An aspartate on the face of a helix marks the middle of this site, with hydrophobic side chains next to it and an arginine in the loop just beyond. It belongs to a methylated-DNA--protein-cysteine methyltransferase from an unclassified member of the Planctomycetota.

The target sequence: MSPGKPREKSAPELLQDIRVQRVLATVDSIPRGRVASYGQVAEEAGLPRAARFVGSTLRRFVNHSGVPWHRVLGSDGTIRVAGGTARDQAQLLRAEGVAVKNGRVRLEDCGWDPED

The binder is an antibody Fv, which starts as: VH: QVQLVQSGAEVKKPGASVKVSCKASGYTFEIYKMHWVRQAPGQGLEWMGTIWPVPGKTNYAQKFQGRVSMTRDTSTSTVYMELSSLRYEDTAVYYCARSEIYETSSGGFIISTSLFYWGQGTLVTVSS VL: QSVLTQPASVSGSPGQSITISCTGTSSDVGDYVSVSWYQQHPGKAPKLMIYEVSKRPSGVSSRFSGSKSGNTASLTISGLQAEDEADYYCFSGSYGRNYVFGGGTKLTVL

All structures and binding effects described here are predicted by computation; none is measured in a laboratory. Binder residues carry HC (heavy chain) or LC (light chain), and unprefixed residues are the target's. Numbering runs sequentially along each chain and follows no antibody scheme.

At the start, that aspartate, D28, forms a salt bridge with HC K33 and a hydrogen bond with HC W52. CDR-H3 lies along the target from R60 to V67, and the light chain reaches R32 and the helix bearing Q91. Each step modifies the template, meaning the best design so far.

Step 1 makes the substitution LC Y95N in CDR-L3, and computed binding goes up. The tyrosine lies against G66, V67, P68 and H70 and hydrogen-bonds to the H64 backbone, whereas the asparagine only grazes S65 and R71. These contacts do not explain the gain, though the bulky ring may hinder the loop's fit. This design becomes the template.

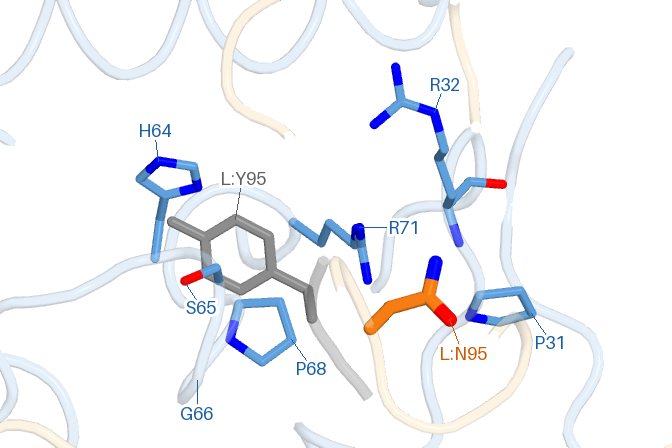
LC Y95N near H64, S65, G66, P68 and R71, with the old side chain gray, the new one orange and target residues blue. Dashes in these pictures mark polar contacts in a single prediction; the text goes by what most predictions agree on, which may be fewer bonds.

Step 2 combines HC I31F, HC P53I and LC Y32F, and computed binding stays about level. HC F31 extends its contact from L15 to P12 and Q16, while HC 53 has no lasting contact either way. LC F32 keeps Q91 and L92 but trades H64 and A95 for D88. Gains and losses may cancel, and the template is unchanged.

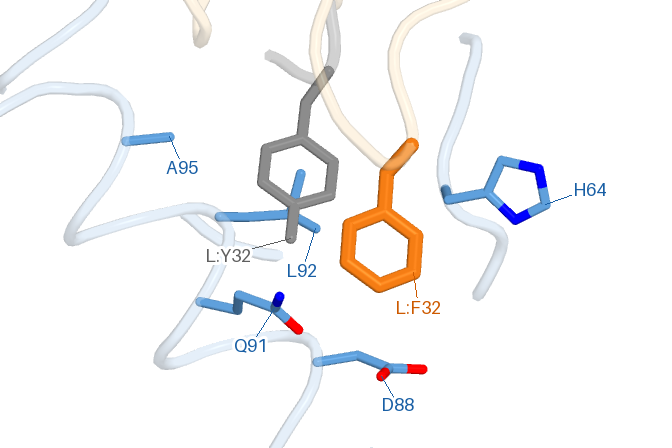
LC Y32F beside H64, D88, Q91, L92 and A95.

In step 3, HC V54F, HC F116D, LC V29I and LC N95Y are predicted to destabilize the complex severely. No reliable binding arrangement emerges, so there are no new contacts to read. The returning tyrosine is already disfavored, phenylalanine may crowd I18 and Q21, and a charge at HC 116 could disturb the antibody's own packing. None is kept.

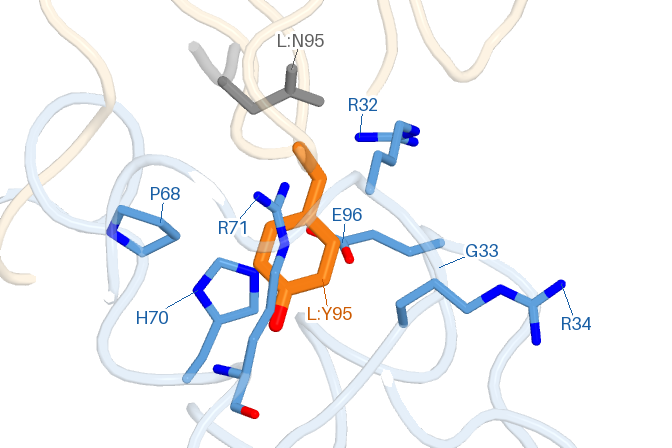
LC N95Y laid onto the template's pose, near R32, P68, H70 and R71.

Step 4 brings HC Y32A, HC V54L and LC G96P, and the result is expected to be a stronger binder. In CDR-H2, the longer leucine keeps I18 and Q21 and also reaches Q16. In CDR-L3, a glycine that merely brushes D28 becomes a proline resting on D28, S29, I30 and P31, which probably also stiffens the loop. HC 32 stays off the target. The added packing is a plausible cause, but no substitution is isolated, and all three enter the template.

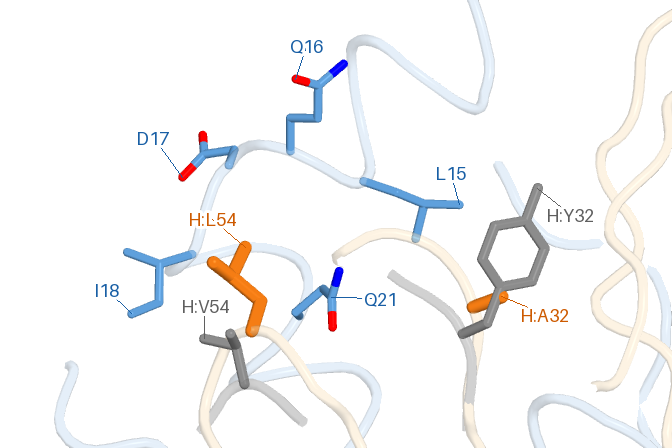
HC V54L and HC Y32A, with L15, Q16, I18 and Q21.

Step 5 tries HC N59F, HC F109Y, HC T113S and LC Y32M, with little change in predicted stability. HC F59 replaces a hydrogen bond to S29 with packing on D28 and S29. HC Y109 adds hydrogen bonds to A11 and R60 but loses L14 and the backbone pairing with V62. HC S113 bonds to the S65 backbone, and LC M32 covers much the same patch as the tyrosine. The template stands.

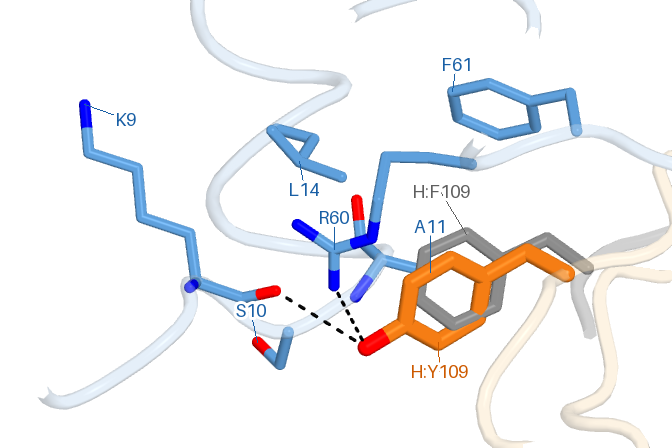
HC F109Y among S10, A11, L14, R60 and F61.

Step 6 is HC P55S alone, and computed binding goes down sharply. The proline sits against Q21, while the serine hardly reaches A25. The antibody shifts, separating HC T28 from Q16, HC E30 from Q21 and HC W52 from A25. Proline restricts the backbone, so it probably holds CDR-H2 in a shape that seats several residues on the helix. The template keeps it.

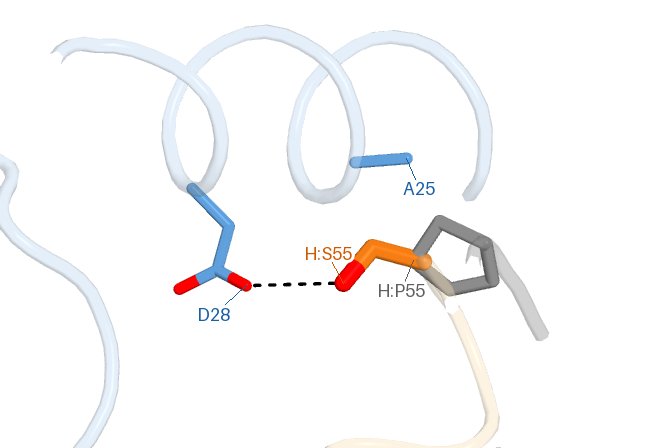
HC P55S near A25 and D28, with the old binder laid onto the new pose.

With HC W52K, HC T104I and LC N95V, step 7 gives what is expected to be a far weaker binder. The antibody can no longer be placed with confidence. In the template, HC T104 just brushes V62 and LC N95 lies on R32, while HC W52 covers L24, A25 and D28. Losing that broad ring is the likeliest cause, though an unproven one, and the variant is dropped.

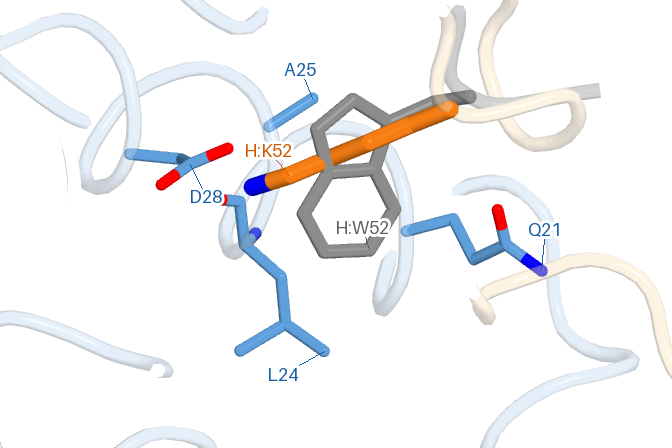
HC W52K laid onto the template's pose, beside Q21, L24, A25 and D28.

Step 8 makes HC T28S, HC P55A, LC S34G and LC N95H, which are predicted to destabilize the complex greatly. HC S28 leaves Q16, LC G34 leaves S65, and HC A55 and LC H95 make only glancing contacts. The antibody shifts again, and HC W52 loses its hydrogen bond to D28. The resemblance to step 6 points toward the missing proline. Nothing carries forward.

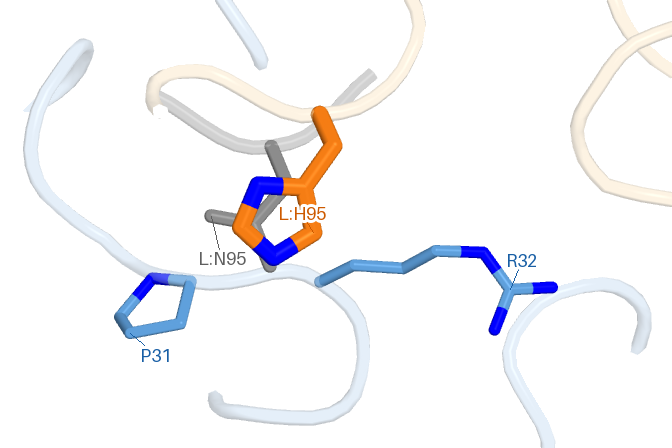
LC N95H next to P31 and R32.

In step 9, the substitutions are LC P57A, LC S94D and LC N95Y, and computed binding goes down. LC 57 is outside the interface. LC D94 replaces the serine's hydrogen bonds to R32 and R71 with salt bridges, but LC Y95 moves from R32 to D28, and LC P96 loses I30. The tyrosine may mask any benefit of the charge pairs, or they may not repay the cost of shedding water. The template stays.

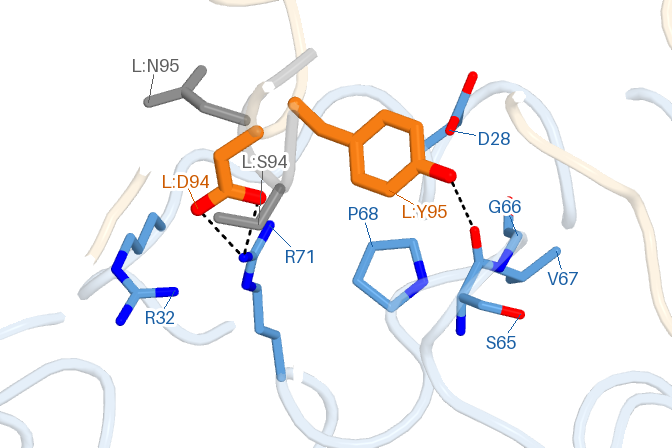
LC N95Y and LC S94D, with D28, R32 and R71.

Step 10 introduces HC K57S, HC I110V, HC T113I and LC Y32F, and the design is expected to bind about as well as the template. The heavy-chain substitutions loosen contact with A25, V62 and S65, respectively. LC F32 loses the hydrogen bond to Q91 but preserves the ring's packing, suggesting that the hydroxyl is dispensable. The set is not adopted.

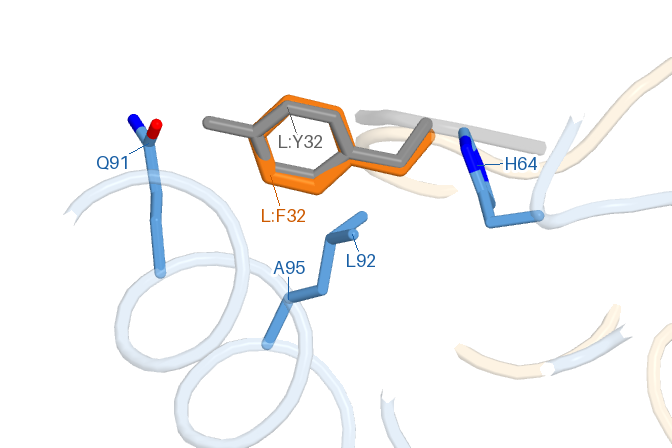
LC Y32F against H64, Q91, L92 and A95.

Step 11 joins HC T28I, HC L54F, HC F109R and LC P96R, and computed binding goes down steeply. No trustworthy complex results, so the explanation is tentative. Arginines replace two well-packed nonpolar rings, one beside R60 and the other near R32, where like charges could repel. Phenylalanine at HC 54 may again be too bulky. The template is retained.

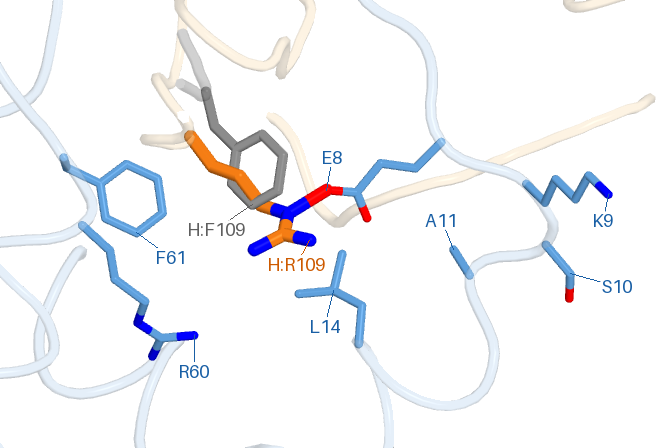
HC F109R with E8, A11, L14, R60 and F61.

For step 12, HC L54V, HC K57I, LC N95G and LC P96G are predicted to destabilize the complex. Two of these reverse parts of step 4: valine no longer reaches Q16, and LC G96 exchanges the proline's packing for a backbone hydrogen bond to D28. LC G95 gives up R32, while HC I57 still meets A25. Lost packing and a floppier CDR-L3 are reasonable suspects, and the variant is set aside.

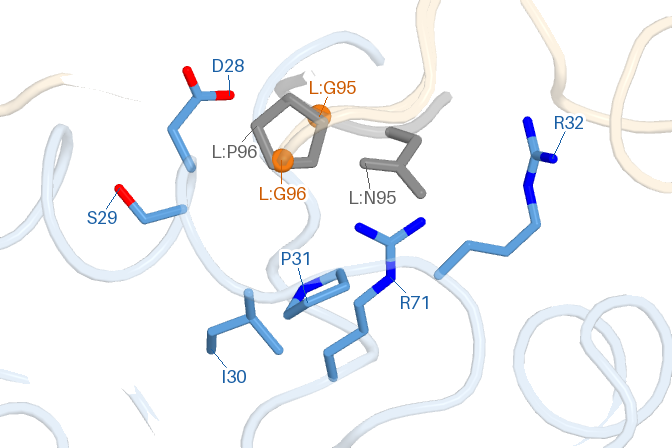
LC P96G and LC N95G alongside D28, S29, I30, P31 and R32.

Step 13 applies HC N59D, HC G108V, HC I111L and LC V33P, and a much weaker binder is expected. HC N59 hydrogen-bonds to S29, but aspartate there puts a negative charge near D28, and the bond from HC W52 to D28 disappears. HC V108 and LC P33 add packing along F61 to S65, HC L111 swaps V67 for L15, and HC F109 loses its backbone pairing with V62. Repulsion and a disturbed CDR-H3 may both contribute. All four are discarded.

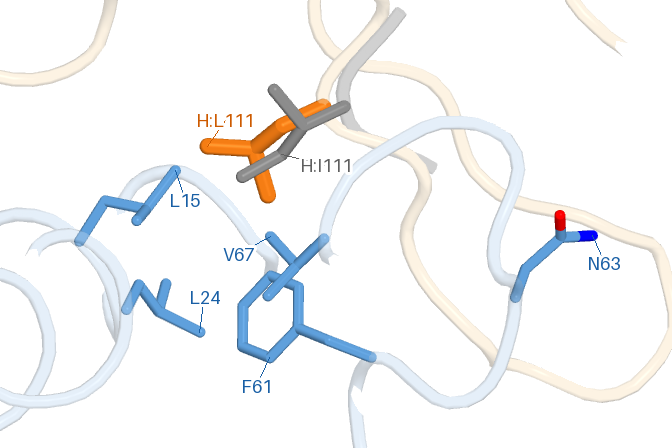
HC I111L among L15, L24, F61 and V67.

Step 14 makes HC A32Y, HC M34I, LC S34R and LC N98G, which are predicted to stabilize the complex. Only LC 34, in CDR-L1, meets the target: the long arginine lies against S65, which the serine scarcely reaches. Elsewhere, HC I31 gains Q16 and HC I110 loses V62. The new packing may help, but the other substitutions could act through loop shape. All four pass into the template.

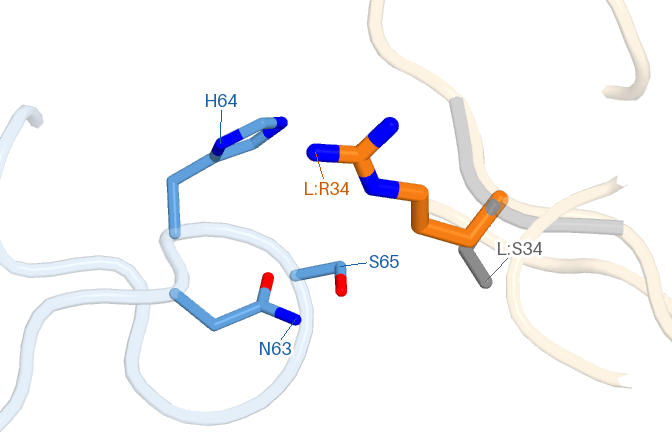
LC S34R beside N63, H64 and S65.

In step 15, with HC I31T, HC G108N, HC F109R and LC S94T, computed binding goes down. HC R109 keeps much of the phenylalanine's packing and finds a salt bridge with E8, yet loses the backbone pairing with V62. HC T31 lets go of Q16, LC T94 loses the hydrogen bond to R32, and HC N108 remains marginal. The new charge pair apparently cannot offset these losses, so the template holds.

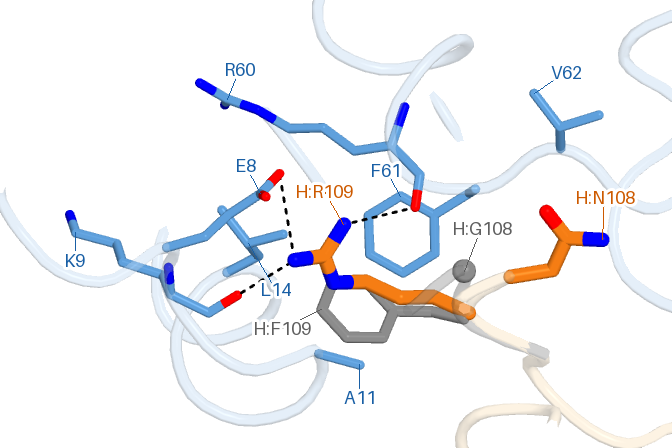
HC F109R and HC G108N, with E8, K9, R60, F61 and V62.

Step 16 tests HC F109Y, HC T113S, LC R34S and LC N95Y, giving a design expected to be a weaker binder. HC Y109 preserves the phenylalanine's contacts and adds hydrogen bonds, but both new serines draw back from S65, and LC Y95 lacks the asparagine's bond to the R32 backbone. The heavy-chain pair also appears in the neutral step 5, so suspicion falls on the light chain. None is taken up.

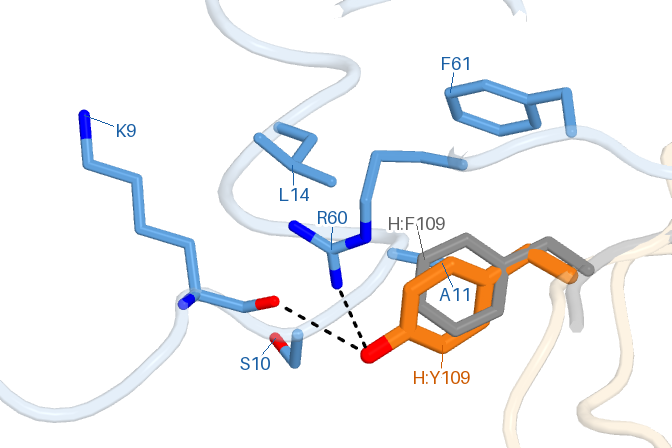
HC F109Y near K9, S10, A11, L14, R60 and F61.

Step 17 is LC S27E in CDR-L1, and computed binding is essentially unchanged. Glutamate lies against R32 as serine does, without forming a salt bridge. Placing opposite charges side by side does not ensure that they pair, and the serine stays.

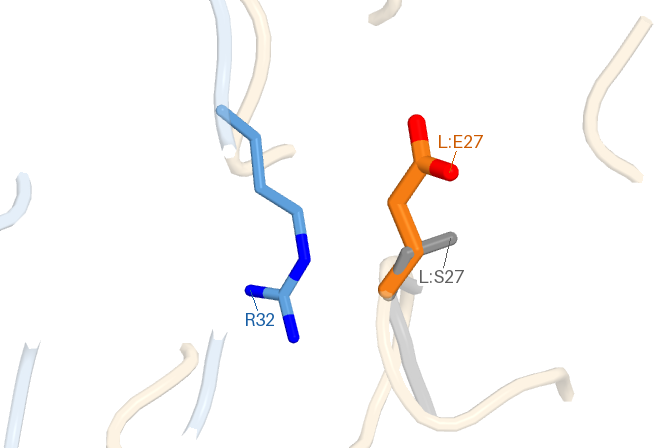
LC S27E next to R32.

The best design overall is the template from step 14: VH: QVQLVQSGAEVKKPGASVKVSCKASGYTFEIYKIHWVRQAPGQGLEWMGTIWPLPGKTNYAQKFQGRVSMTRDTSTSTVYMELSSLRYEDTAVYYCARSEIYETSSGGFIISTSLFYWGQGTLVTVSS VL: QSVLTQPASVSGSPGQSITISCTGTSSDVGDYVRVSWYQQHPGKAPKLMIYEVSKRPSGVSSRFSGSKSGNTASLTISGLQAEDEADYYCFSGSNPRGYVFGGGTKLTVL

It differs from the start by HC M34I, HC V54L, LC S34R, LC Y95N, LC G96P and LC N98G. It is expected to be a much stronger binder, and its interface is modelled with confidence.

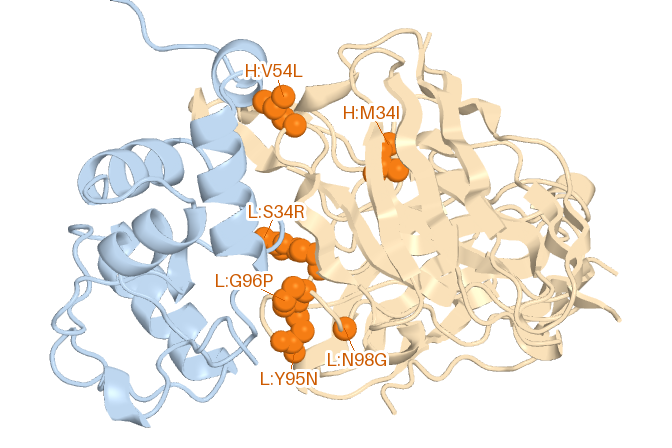
The final complex, with the target pale blue, the binder pale orange and side chains that differ from the start as orange spheres.

Around D28, the predictions favor the positive charge of HC K33, the broad ring of HC W52 and an uncharged residue at HC 59. Along the same helix they favor leucine at HC 54 and, on the direct evidence of a single substitution, proline at HC 55. CDR-H3 does best with an aromatic ring at HC 109, its backbone paired with R60 and V62, and with hydrophobic HC I111 against F61 and V67. In the light chain, they favor asparagine at LC 95 and a sizeable, mostly nonpolar side chain at LC 32. LC P96 and LC R34 also belong to the preferred pattern, though their support comes only from combined substitutions.

The predictions argue most directly against replacing HC P55 or restoring tyrosine at LC 95. More tentatively, they disfavor an acid at HC 59, lysine at HC 52, phenylalanine at HC 54 and arginine at HC 109. On this target, they reward close packing and well-held loops more than added salt bridges.